Researcher: The target is an NlpC/P60 domain-containing protein from Maritalea.

Target sequence: MTTSESVIACAKSWLGTPYLHQAAAKDIGCDCLGLILGVGRELGVALPRTVPAYSANWRDPHSGGELERMADRYLIRQAPGKAHPGDILLFRMRRDLPAKHCAILIAPTQMIHAQEGVGTIQLTFDTPWQRRLVARYNFPN

Starting antibody Fv, numbered sequentially along each chain: VH: QVQLVETGGGLVQPGGSLRLSCEASEILISDYAMTWVRQAPGKGLEWVSLILRFGIIVLSDSLKGRFTVSRDNSKNTMNLEMNSLRAGDTAVYYCARSPVSQLGALDVWGQGTTVTVSS VL: AIQLTQSPSSLSASVGDRVTITCQATHDTMGNLNWYQQKPGKAPKLLIYDSSQLHTGVPSRFSGSGFGTTFTFTISSLQPEDIATYFCHQLYDYRGIFGPGTKVEIK

Co-folded model of the target and the binder:
């Protein structure tokens, strides 16, 4: 069941999972995409079985657009507008680079993401993050 | 109320050893990331080590080989074994907890235990 | 390795003054920065996490901001009980680092 409530509850259960690039294993390791894949799998969403290869380097143009293309393929893109709890948020960390970061909104100004060197944490979805937002998605039913 | 209590501090000669313990009340320390921090007299805070809730240990590079960190779940304690002590190890030693939601923050601290290394 | 600096190293201000402390990081860790208060003879106490979030029970005169490498801590109206040393702190690569601290005194 992919209700906003179920997405939020599942995302919270991933808090404390260490950061591991190209991983999606709860409590063991995940990256930002791996968190989305792991939550979606727990909720029964048809998603890729493994985290695909992509560069975590914010400045690397060679893997540009892969996250957004995958999100468009497997998730439901939302119309432009205000973010709602349960949304999957896609970010571009710099204007001239492709989107390479993602998070799950769990409250109007609170989100969960997996951050390199820190792990899976809850943080504020405030002005710096809002300025970097590229797109919002939902898990399909 | 969650409390952390450090014990085992004292006066020791250079080259000696001490074992510090951090005992938690009202929580299981195995559910949290736990940290040792020290503070020399009149100085700032210095991070010593981290144990992640699933057992991964990260220790300050300058203390590897002399200090060992462990967790005893049956006693609900985190321990710091200090060997080959030097004057520069004189400090108050604190244990601290990170909340599950914020691994980078230390939201509960003990009162500290004092280690004095003096000839 | 990540390093944190703080400025000023100490300051003296009157009750009611606005006080600002800056923390600089050598690595961009987004908004992952914490602030602690330590009164003489006491353990540190978490005031602010994730650069701007007040920890439970912390008075609203304390605030923080910043993203990337530059972070600011503010006491909007200094009170006598705010005499303390203030530390910034980050976790990076599972290693903690503290700033050197800023001592705040009353004139």
């Amino acid at each position: 069941m992919t209700t906003s409530e179920s997405v939020i509850a599942c995302a919270k259960s991933w808090l404390g999972t260490p950061y591991l690039h190209q991983a999606a294993a709860k409590d063991i390791g995940c990256d930002c995409l791996g968190l989305i894949l792991g939550v979606g799998r727990e909720l029964g969403v048809a998603l890729p079985r493994t985290v695909p290869a992509y560069s975590a380097n914010w400045r690397d143009p060679h893997s540009g657009g892969e996250l957004e293309r995958m999100a468009d393929r497997y998730l439901i893109r939302q119309a432009p507008g205000k973010a709602h709890p349960g949304d999957i948020l896609l970010f571009r960390m710099r204007r001239d680079l492709p989107a390479k970061h993602c998070a799950i909104l769990i409250a109007p100004t609170q989100m969960i993401h997996a951050q390199e060197g820190v792990g899976t944490i809850q943080l504020t979805f405030d002005t710096p993050w809002q300025r970097r937002l590229v797109a919002r998605y939902n898990f399909p039913n | 109320q969650v409390q952390l209590v450090e014990t085992g501090g004292g006066l020791v000669q250079p080259g000696g050893s001490l074992r510090l313990s951090c005992e938690a009340s009202e929580i299981l320390i195995s559910d949290y990331a736990m940290t040792w921090v020290r503070q020399a007299p009149g100085k700032g805070l210095e991070w010593v080590s981290l144990i992640l809730r699933f057992g991964i240990i990260v220790l300050s590079d300058s203390l590897k080989g002399r200090f060992t960190v462990s967790r005893d779940n049956s006693k609900n304690t985190m321990n710091l074994e200090m060997n080959s002590l030097r004057a520069g190890d004189t400090a108050v030693y604190y244990c601290a907890r990170s909340p599950v939601s914020q691994l980078g923050a230390l939201d509960v601290w003990g009162q500290g235990t004092t280690v004095t290394v003096s000839s | 390795a990540i390093q944190l600096t703080q400025s000023p190293s100490s300051l003296s201000a009157s009750v009611g003054d606005r006080v600002t402390i800056t923390c600089q990081a050598t690595h961009d860790t987004m908004g992952n920065l914490n602030w602690y208060q330590q009164k003489p003879g006491k353990a540190p106490k978490l005031l602010i996490y994730d650069s701007s979030q007040l920890h439970t029970g912390v008075p609203s005169r304390f605030s923080g901001s910043g993203f990337g490498t530059t972070f600011t801590f503010t006491i909007s109206s200094l009170q006598p009980e705010d005499i303390a040393t203030y530390f910034c702190h980050q976790l990076y690569d599972y290693r903690g680092i503290f700033g050197p601290g800023t001592k705040v005194e009353i004139k």

Modeller: Nothing here is measured in a lab; the structures and outcomes are all computed predictions.

Researcher: The first step changes H:phenylalanine 54 to asparagine and L:threonine 29 to proline, where H: and L: mark the binder's heavy and light chains and target residues have no prefix. H:Phe54 rests against Asp27, and the L:Thr29 backbone hydrogen-bonds to Gln115. Do these edits reduce binding?

Modeller: No, predicted binding increases, and this becomes the current lead. H:Asn54 only grazes Pro18, Asp27 and Ile28, while L:Pro29 keeps the backbone bond. Proline may stiffen its loop, though this step cannot separate the edits.

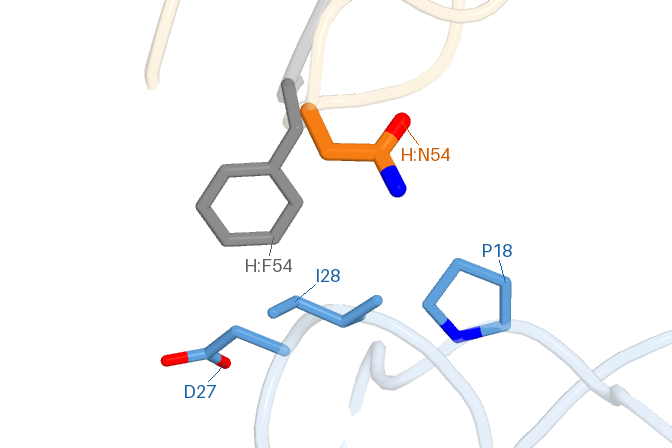
H:phenylalanine 54 to asparagine, with the old side chain gray, the new one orange, and target Pro18, Asp27 and Ile28 blue. These views use one predicted model apiece and draw its polar contacts as dashes; the description keeps to bonds found in a majority of the models.

Researcher: Next come H:serine 101 to alanine, L:aspartate 50 to leucine and L:leucine 91 to isoleucine. H:Ser101 pairs backbones with Gln122, L:Asp50 touches Leu123 and hydrogen-bonds to Thr124, and L:Leu91 meets Val118. How would engagement change?

Modeller: It strengthens in the prediction, so all three carry forward. H:Ala101 keeps the pairing and touches Leu15. L:Leu50 stays against Leu123, but its position and L:Gln53 lose their bonds to Thr124, and L:Ile91 only skims Gly117 and Val118. These contacts do not readily explain the gain.

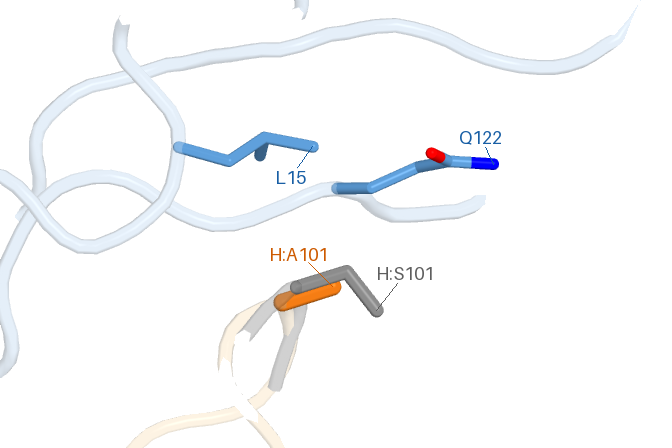
H:serine 101 to alanine, beside target Leu15 and Gln122.

Researcher: The L:Pro29 backbone bonds to Gln115. True or false: reverting L:proline 29 to threonine strengthens binding.

Modeller: False; modelled binding gets weaker, and proline stays. Threonine makes the same bond, and L:Gln53 regains its bond to Thr124, but L:Met30 loses contact with His101. Proline's restricted backbone probably helps position the neighbouring methionine.

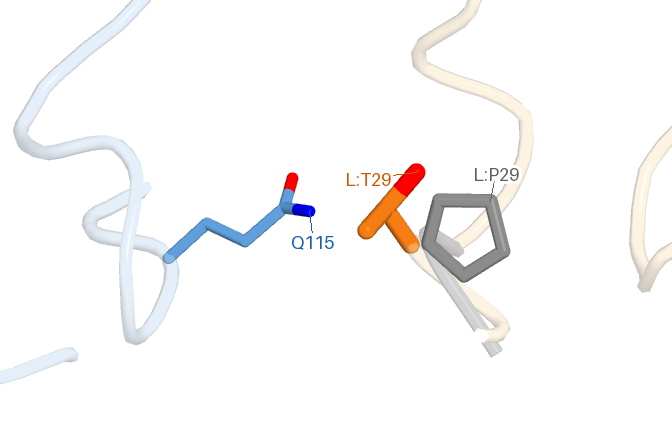
L:proline 29 to threonine, beside target Gln115.

Researcher: Now take H:leucine 103 to valine with L:proline 29 to arginine. The leucine lies against Val118, and the proline bonds to Gln115. Does this pair reduce binding?

Modeller: Yes, predicted binding falls sharply, and neither edit is kept. L:Arg29 retains the backbone bond, but H:Val103 scarcely reaches Val118. A shorter hydrophobic side chain and a looser loop could both contribute.

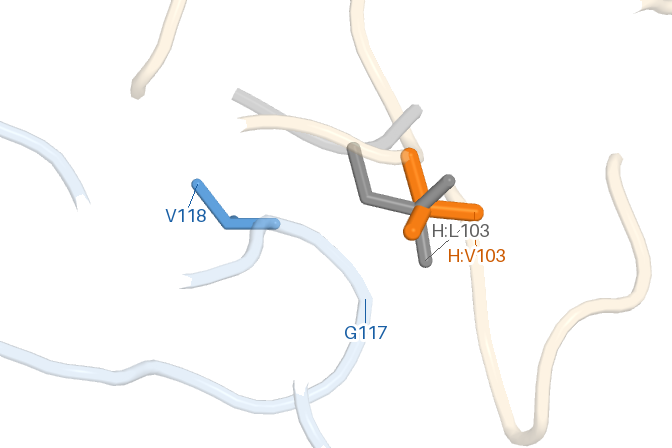
H:leucine 103 to valine near target Gly117 and Val118, with the old binder laid onto the new pose.

Researcher: This step combines H:glutamine 102 to threonine, L:methionine 30 to asparagine, L:leucine 50 to tyrosine and L:tyrosine 92 to threonine. L:Met30 nestles among Met93, His101, Gln115 and Trp129, and L:Leu50 meets Leu123. H:Gln102 brushes Gln122, as L:Tyr92 does Glu116 and Gly117. What happens to engagement?

Modeller: It is predicted to weaken greatly, so the current lead stands. The variant cannot be placed reliably, leaving its contacts unknown. Losing methionine's flexible, nonpolar side chain is one plausible cause among several.

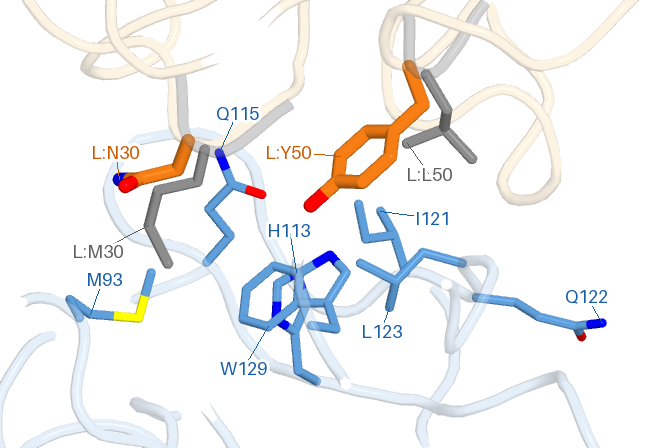
L:methionine 30 to asparagine and L:leucine 50 to tyrosine, laid onto the earlier design's pose near target Met93, Gln115, Leu123 and Trp129.

Researcher: H:Ala101 touches Leu15 and pairs backbones with Gln122. True or false: H:alanine 101 to isoleucine strengthens binding.

Modeller: False; computed binding is essentially unchanged, and the current lead keeps alanine. Isoleucine makes the same contacts, which suggests there is room for extra bulk but little reward for it.

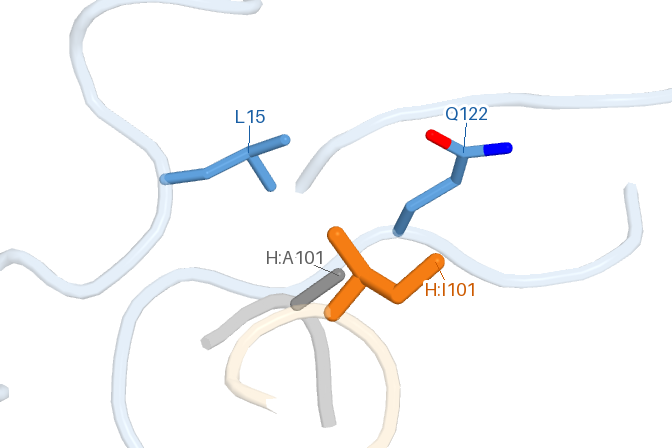
H:alanine 101 to isoleucine, beside target Leu15 and Gln122.

Researcher: L:Tyr94 hydrogen-bonds to the Tyr19 backbone, pairs backbones with Gly117 and leans on Val118. Does L:tyrosine 94 to serine reduce binding?

Modeller: No, predicted binding holds, though the edit is not adopted. Serine keeps only the pairing with Gly117, so the backbone seems to matter more here than the ring.

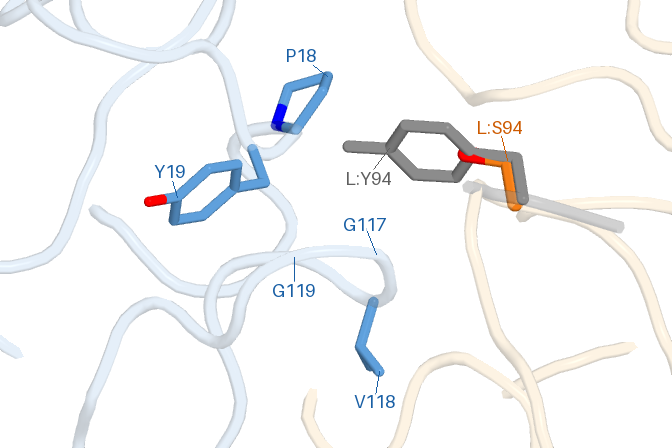
L:tyrosine 94 to serine, near target Tyr19, Gly117 and Val118.

Researcher: Consider H:glutamine 102 to threonine with L:methionine 30 to threonine. The glutamine brushes Gln122, and the methionine sits among Met93, His101, Gln115 and Trp129. How would these edits change engagement?

Modeller: They weaken modelled engagement severely and are dropped. No dependable bound arrangement emerges. Threonine may be too short to replace methionine, but the heavy-chain edit could also be responsible.

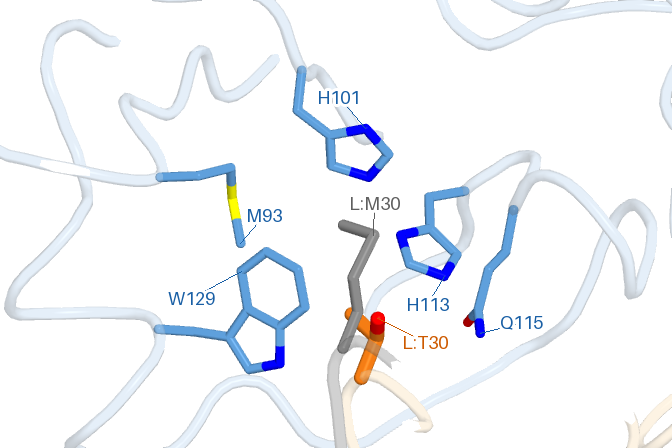
L:methionine 30 to threonine, among target Met93, His101, His113, Gln115 and Trp129.

Researcher: Next are L:asparagine 32 to tryptophan, L:isoleucine 91 to valine and L:tyrosine 94 to serine. L:Asn32 lightly touches Gln115, Val118 and Ile121, L:Ile91 skims Gly117 and Val118, and L:Tyr94 contacts Tyr19, Gly117 and Val118. True or false: this set strengthens binding.

Modeller: False; predicted binding gets far weaker, and the current lead stays. The binder's placement is uncertain. Since the serine is tolerated alone, suspicion falls on the other edits, perhaps through crowding by tryptophan.

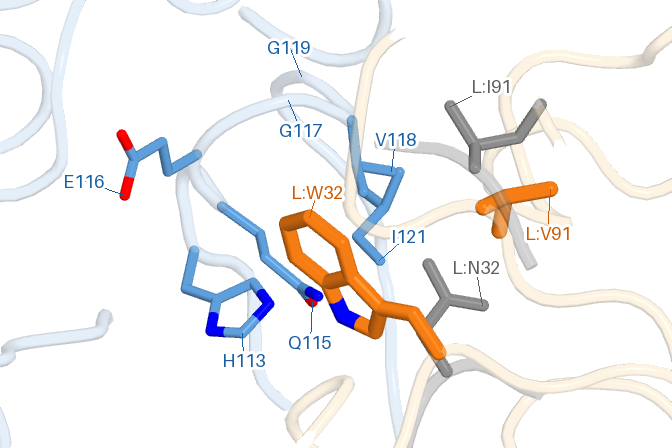
L:asparagine 32 to tryptophan and L:isoleucine 91 to valine, laid onto the earlier design's pose near target Gln115, Gly117, Val118 and Ile121.

Researcher: H:Val100 rests on Gly16, and L:Ser52 just reaches Asp126. Does changing H:valine 100 to serine and L:serine 52 to histidine reduce binding?

Modeller: Yes, it reduces computed binding, so both are discarded. L:His52 hydrogen-bonds to Asp126 and L:Gln53 to Thr124, but H:Ser100 has no lasting contact. The new bonds, which compete with water, may not repay the lost valine contact.

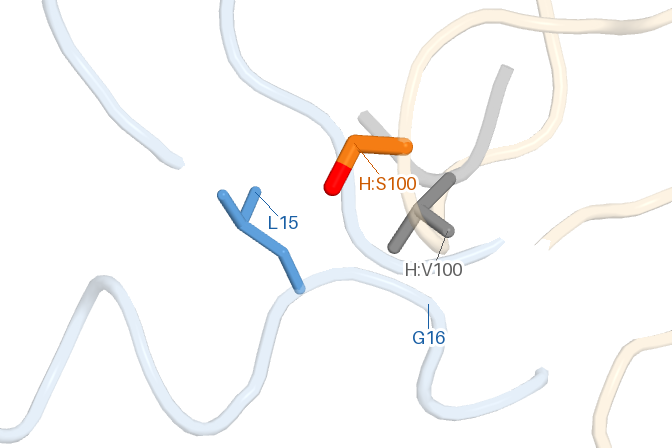
H:valine 100 to serine, beside target Leu15 and Gly16.

Researcher: L:Met30 occupies the patch around Trp129, while L:Asn32 grazes Gln115, Val118 and Ile121. How would L:methionine 30 to asparagine with L:asparagine 32 to glycine change engagement?

Modeller: Predicted engagement weakens greatly, and the pair is set aside. There is no trustworthy pose to inspect. This is another large loss involving the methionine, although glycine might also loosen the loop.

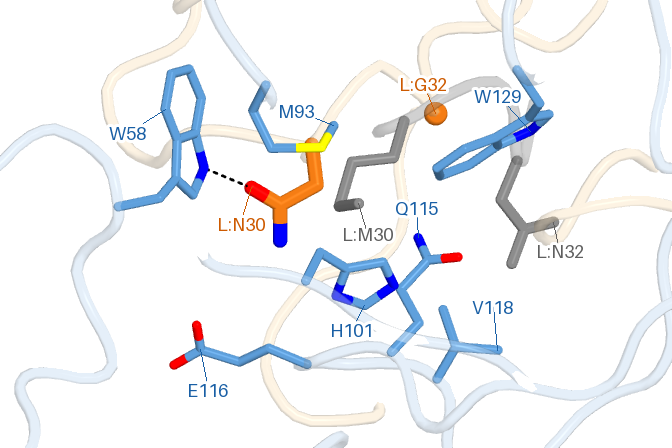
L:methionine 30 to asparagine and L:asparagine 32 to glycine, near target Met93, His101, Gln115, Val118 and Trp129.

Researcher: L:Tyr94 bonds to the Tyr19 and Gly117 backbones and touches Val118. True or false: L:tyrosine 94 to phenylalanine strengthens binding.

Modeller: False; expected binding is about the same, and tyrosine remains. Phenylalanine loses the Tyr19 bond, settles against Pro18 and keeps the Gly117 pairing. As with serine, the tyrosine side chain's bond appears dispensable.

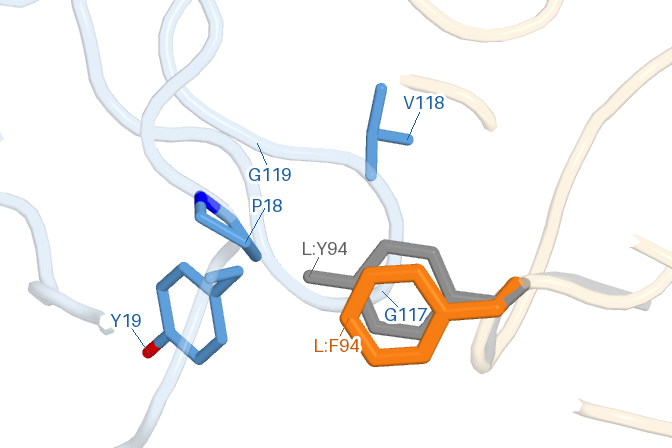
L:tyrosine 94 to phenylalanine, near target Pro18, Tyr19, Gly117 and Val118.

Researcher: H:Leu103 presses on Val118, which L:Asn32 brushes along with Gln115 and Ile121. Does H:leucine 103 to tyrosine with L:asparagine 32 to aspartate reduce binding?

Modeller: Yes, by a wide margin in the prediction, so the current lead is unchanged. No reliable complex results. A bulky ring or a negative charge may fit poorly beside nonpolar Val118 and Ile121.

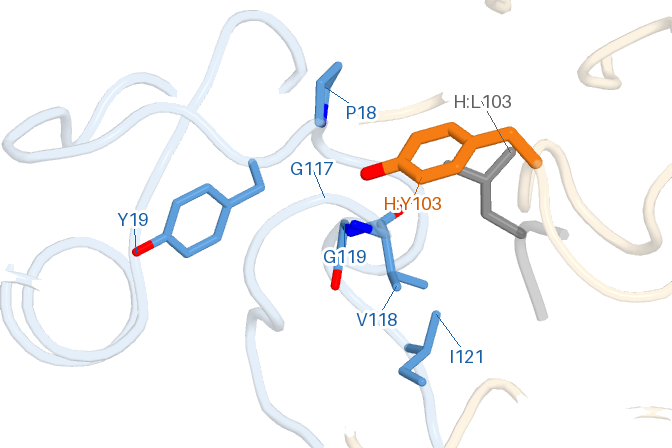
H:leucine 103 to tyrosine, laid onto the earlier design's pose near target Tyr19, Val118 and Ile121.

Researcher: Now come H:alanine 101 to isoleucine, L:glycine 31 to serine, L:asparagine 32 to valine and L:leucine 50 to aspartate. H:Ala101 contacts Leu15 and Gln122, L:Gly31 has no stable partner, L:Asn32 grazes Gln115, Val118 and Ile121, and L:Leu50 meets Leu123. How would engagement respond?

Modeller: Modelled engagement strengthens, making this the current lead. L:Ser31 hydrogen-bonds to Trp129, and L:Val32 lies against Ile121 and Leu123. L:Asp50 touches Leu123 and bonds to Thr124's backbone and side chain, while L:Ser52 gains a bond to Asp126. H:Ile101 touches Leu15, without the Gln122 pairing in this structure. Better matching of nonpolar and polar partners probably helps, but no single edit can take the credit.

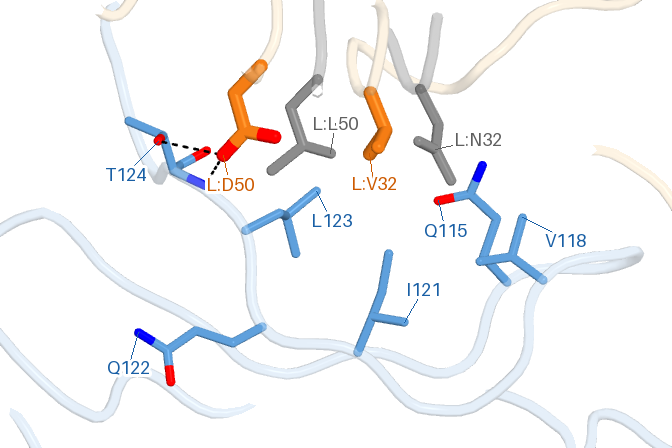
L:leucine 50 to aspartate and L:asparagine 32 to valine, near target Ile121, Leu123 and Thr124.

Researcher: H:Ala105 makes no consistent target contact. True or false: H:alanine 105 to arginine strengthens binding.

Modeller: True, predicted binding improves, and arginine joins the current lead. It only brushes Gln122, so the contacts leave this gain unexplained.

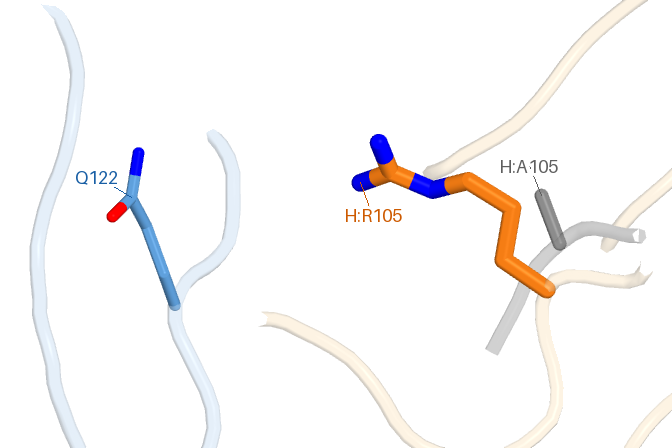
H:alanine 105 to arginine, beside target Gln122.

Researcher: Take L:serine 31 to glycine, L:glutamine 53 to isoleucine and L:tyrosine 94 to phenylalanine. The serine bonds to Trp129, the glutamine rests on Thr124, and the tyrosine contacts Tyr19, Gly117 and Val118. Do these edits reduce binding?

Modeller: Yes, computed binding drops steeply, and none is kept. L:Ile53 still meets Thr124, but L:Gly31 loses Trp129 and L:Phe94 only skims Gly117 and Val118. H:Ile101 loses the backbone pairing and packing it has with Gln122 in the current lead, and L:Val32 leaves Ile121. Phenylalanine is tolerated alone in an earlier design, so the other edits or the combination may be loosening the interface.

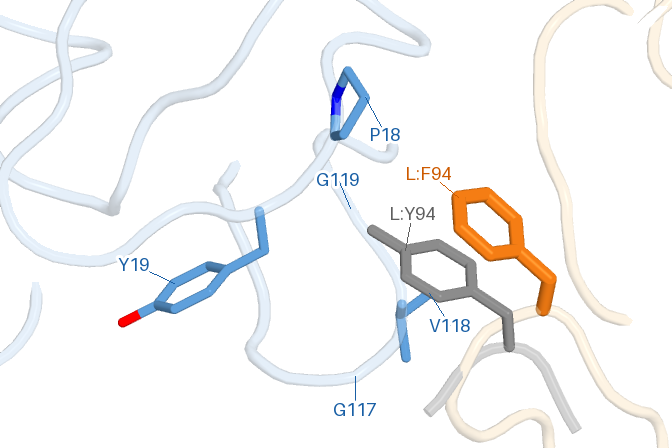
L:tyrosine 94 to phenylalanine, beside target Tyr19, Gly117 and Val118.

Researcher: H:Ile101 pairs with and lies against Gln122, H:Leu103 meets Val118, and L:Ser31 bonds to Trp129. How would H:isoleucine 101 to serine, H:leucine 103 to isoleucine and L:serine 31 to glycine change engagement?

Modeller: They weaken predicted engagement, so the current lead stands. Both heavy-chain replacements keep their contacts, but the Trp129 bond disappears. H:Gln102 also loses its bond to the Gln122 backbone, L:Met30 leaves His113, and L:Tyr92 leaves Glu116. Removing L:Ser31 again accompanies a loss, which suggests a role without isolating it.

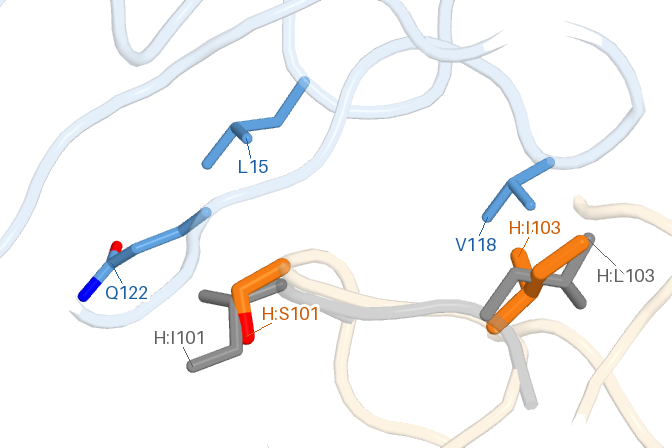
H:isoleucine 101 to serine and H:leucine 103 to isoleucine, near target Leu15, Val118 and Gln122.

Researcher: Which design is best overall?

Modeller: The one completed by H:alanine 105 to arginine. It also differs from the start at H:Asn54, H:Ile101, L:Pro29, L:Ser31, L:Val32 and L:Ile91. Its interface is confidently modelled, and its predicted binding is far better than the starting design's.

Final sequence: VH: QVQLVETGGGLVQPGGSLRLSCEASEILISDYAMTWVRQAPGKGLEWVSLILRNGIIVLSDSLKGRFTVSRDNSKNTMNLEMNSLRAGDTAVYYCARSPVIQLGRLDVWGQGTTVTVSS VL: AIQLTQSPSSLSASVGDRVTITCQATHDPMSVLNWYQQKPGKAPKLLIYDSSQLHTGVPSRFSGSGFGTTFTFTISSLQPEDIATYFCHQIYDYRGIFGPGTKVEIK

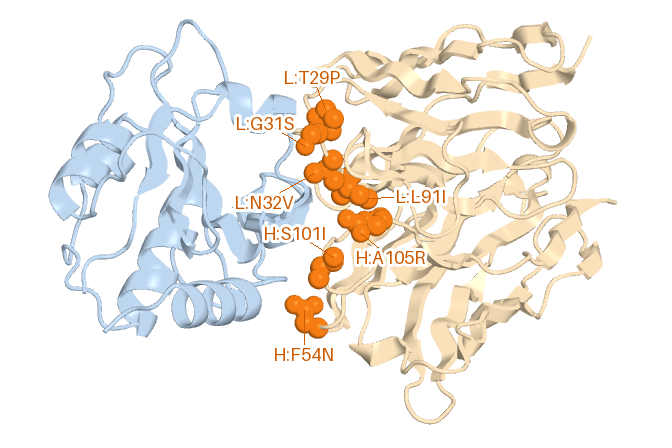
The whole final complex, with the target pale blue, the binder pale orange and side chains that differ from the start as orange spheres.

Researcher: What does this target want from a binder?

Modeller: The predictions favor nonpolar contact along the target's stretch from Gln115 to Trp129. That means methionine at L:30 against His101, His113, Gln115 and Trp129, a compact valine at L:32 against Ile121 and Leu123, and leucine at H:103 against Val118. Polar partners complete the fit, with L:Ser31 bonding to Trp129, L:Asp50 to Thr124 and L:Ser52 to Asp126, although leucine at L:50 also appears in an improved design. These preferences come from combined edits; only L:Pro29 and H:Arg105 show benefits in isolation. L:Phe67 covers Met93, Pro128, Trp129 and Arg132 but is never varied.

Backbone bonds tie L:29 to Gln115, L:93 and L:94 to Gly117, and H:101 to Gln122, with some freedom of side chain at L:94 and H:101. The predictions disfavor giving up L:Pro29, and combinations that replace L:Met30, H:Val100, H:Gln102 or H:Leu103, remove L:Ser31, or put tryptophan, glycine or aspartate at L:32.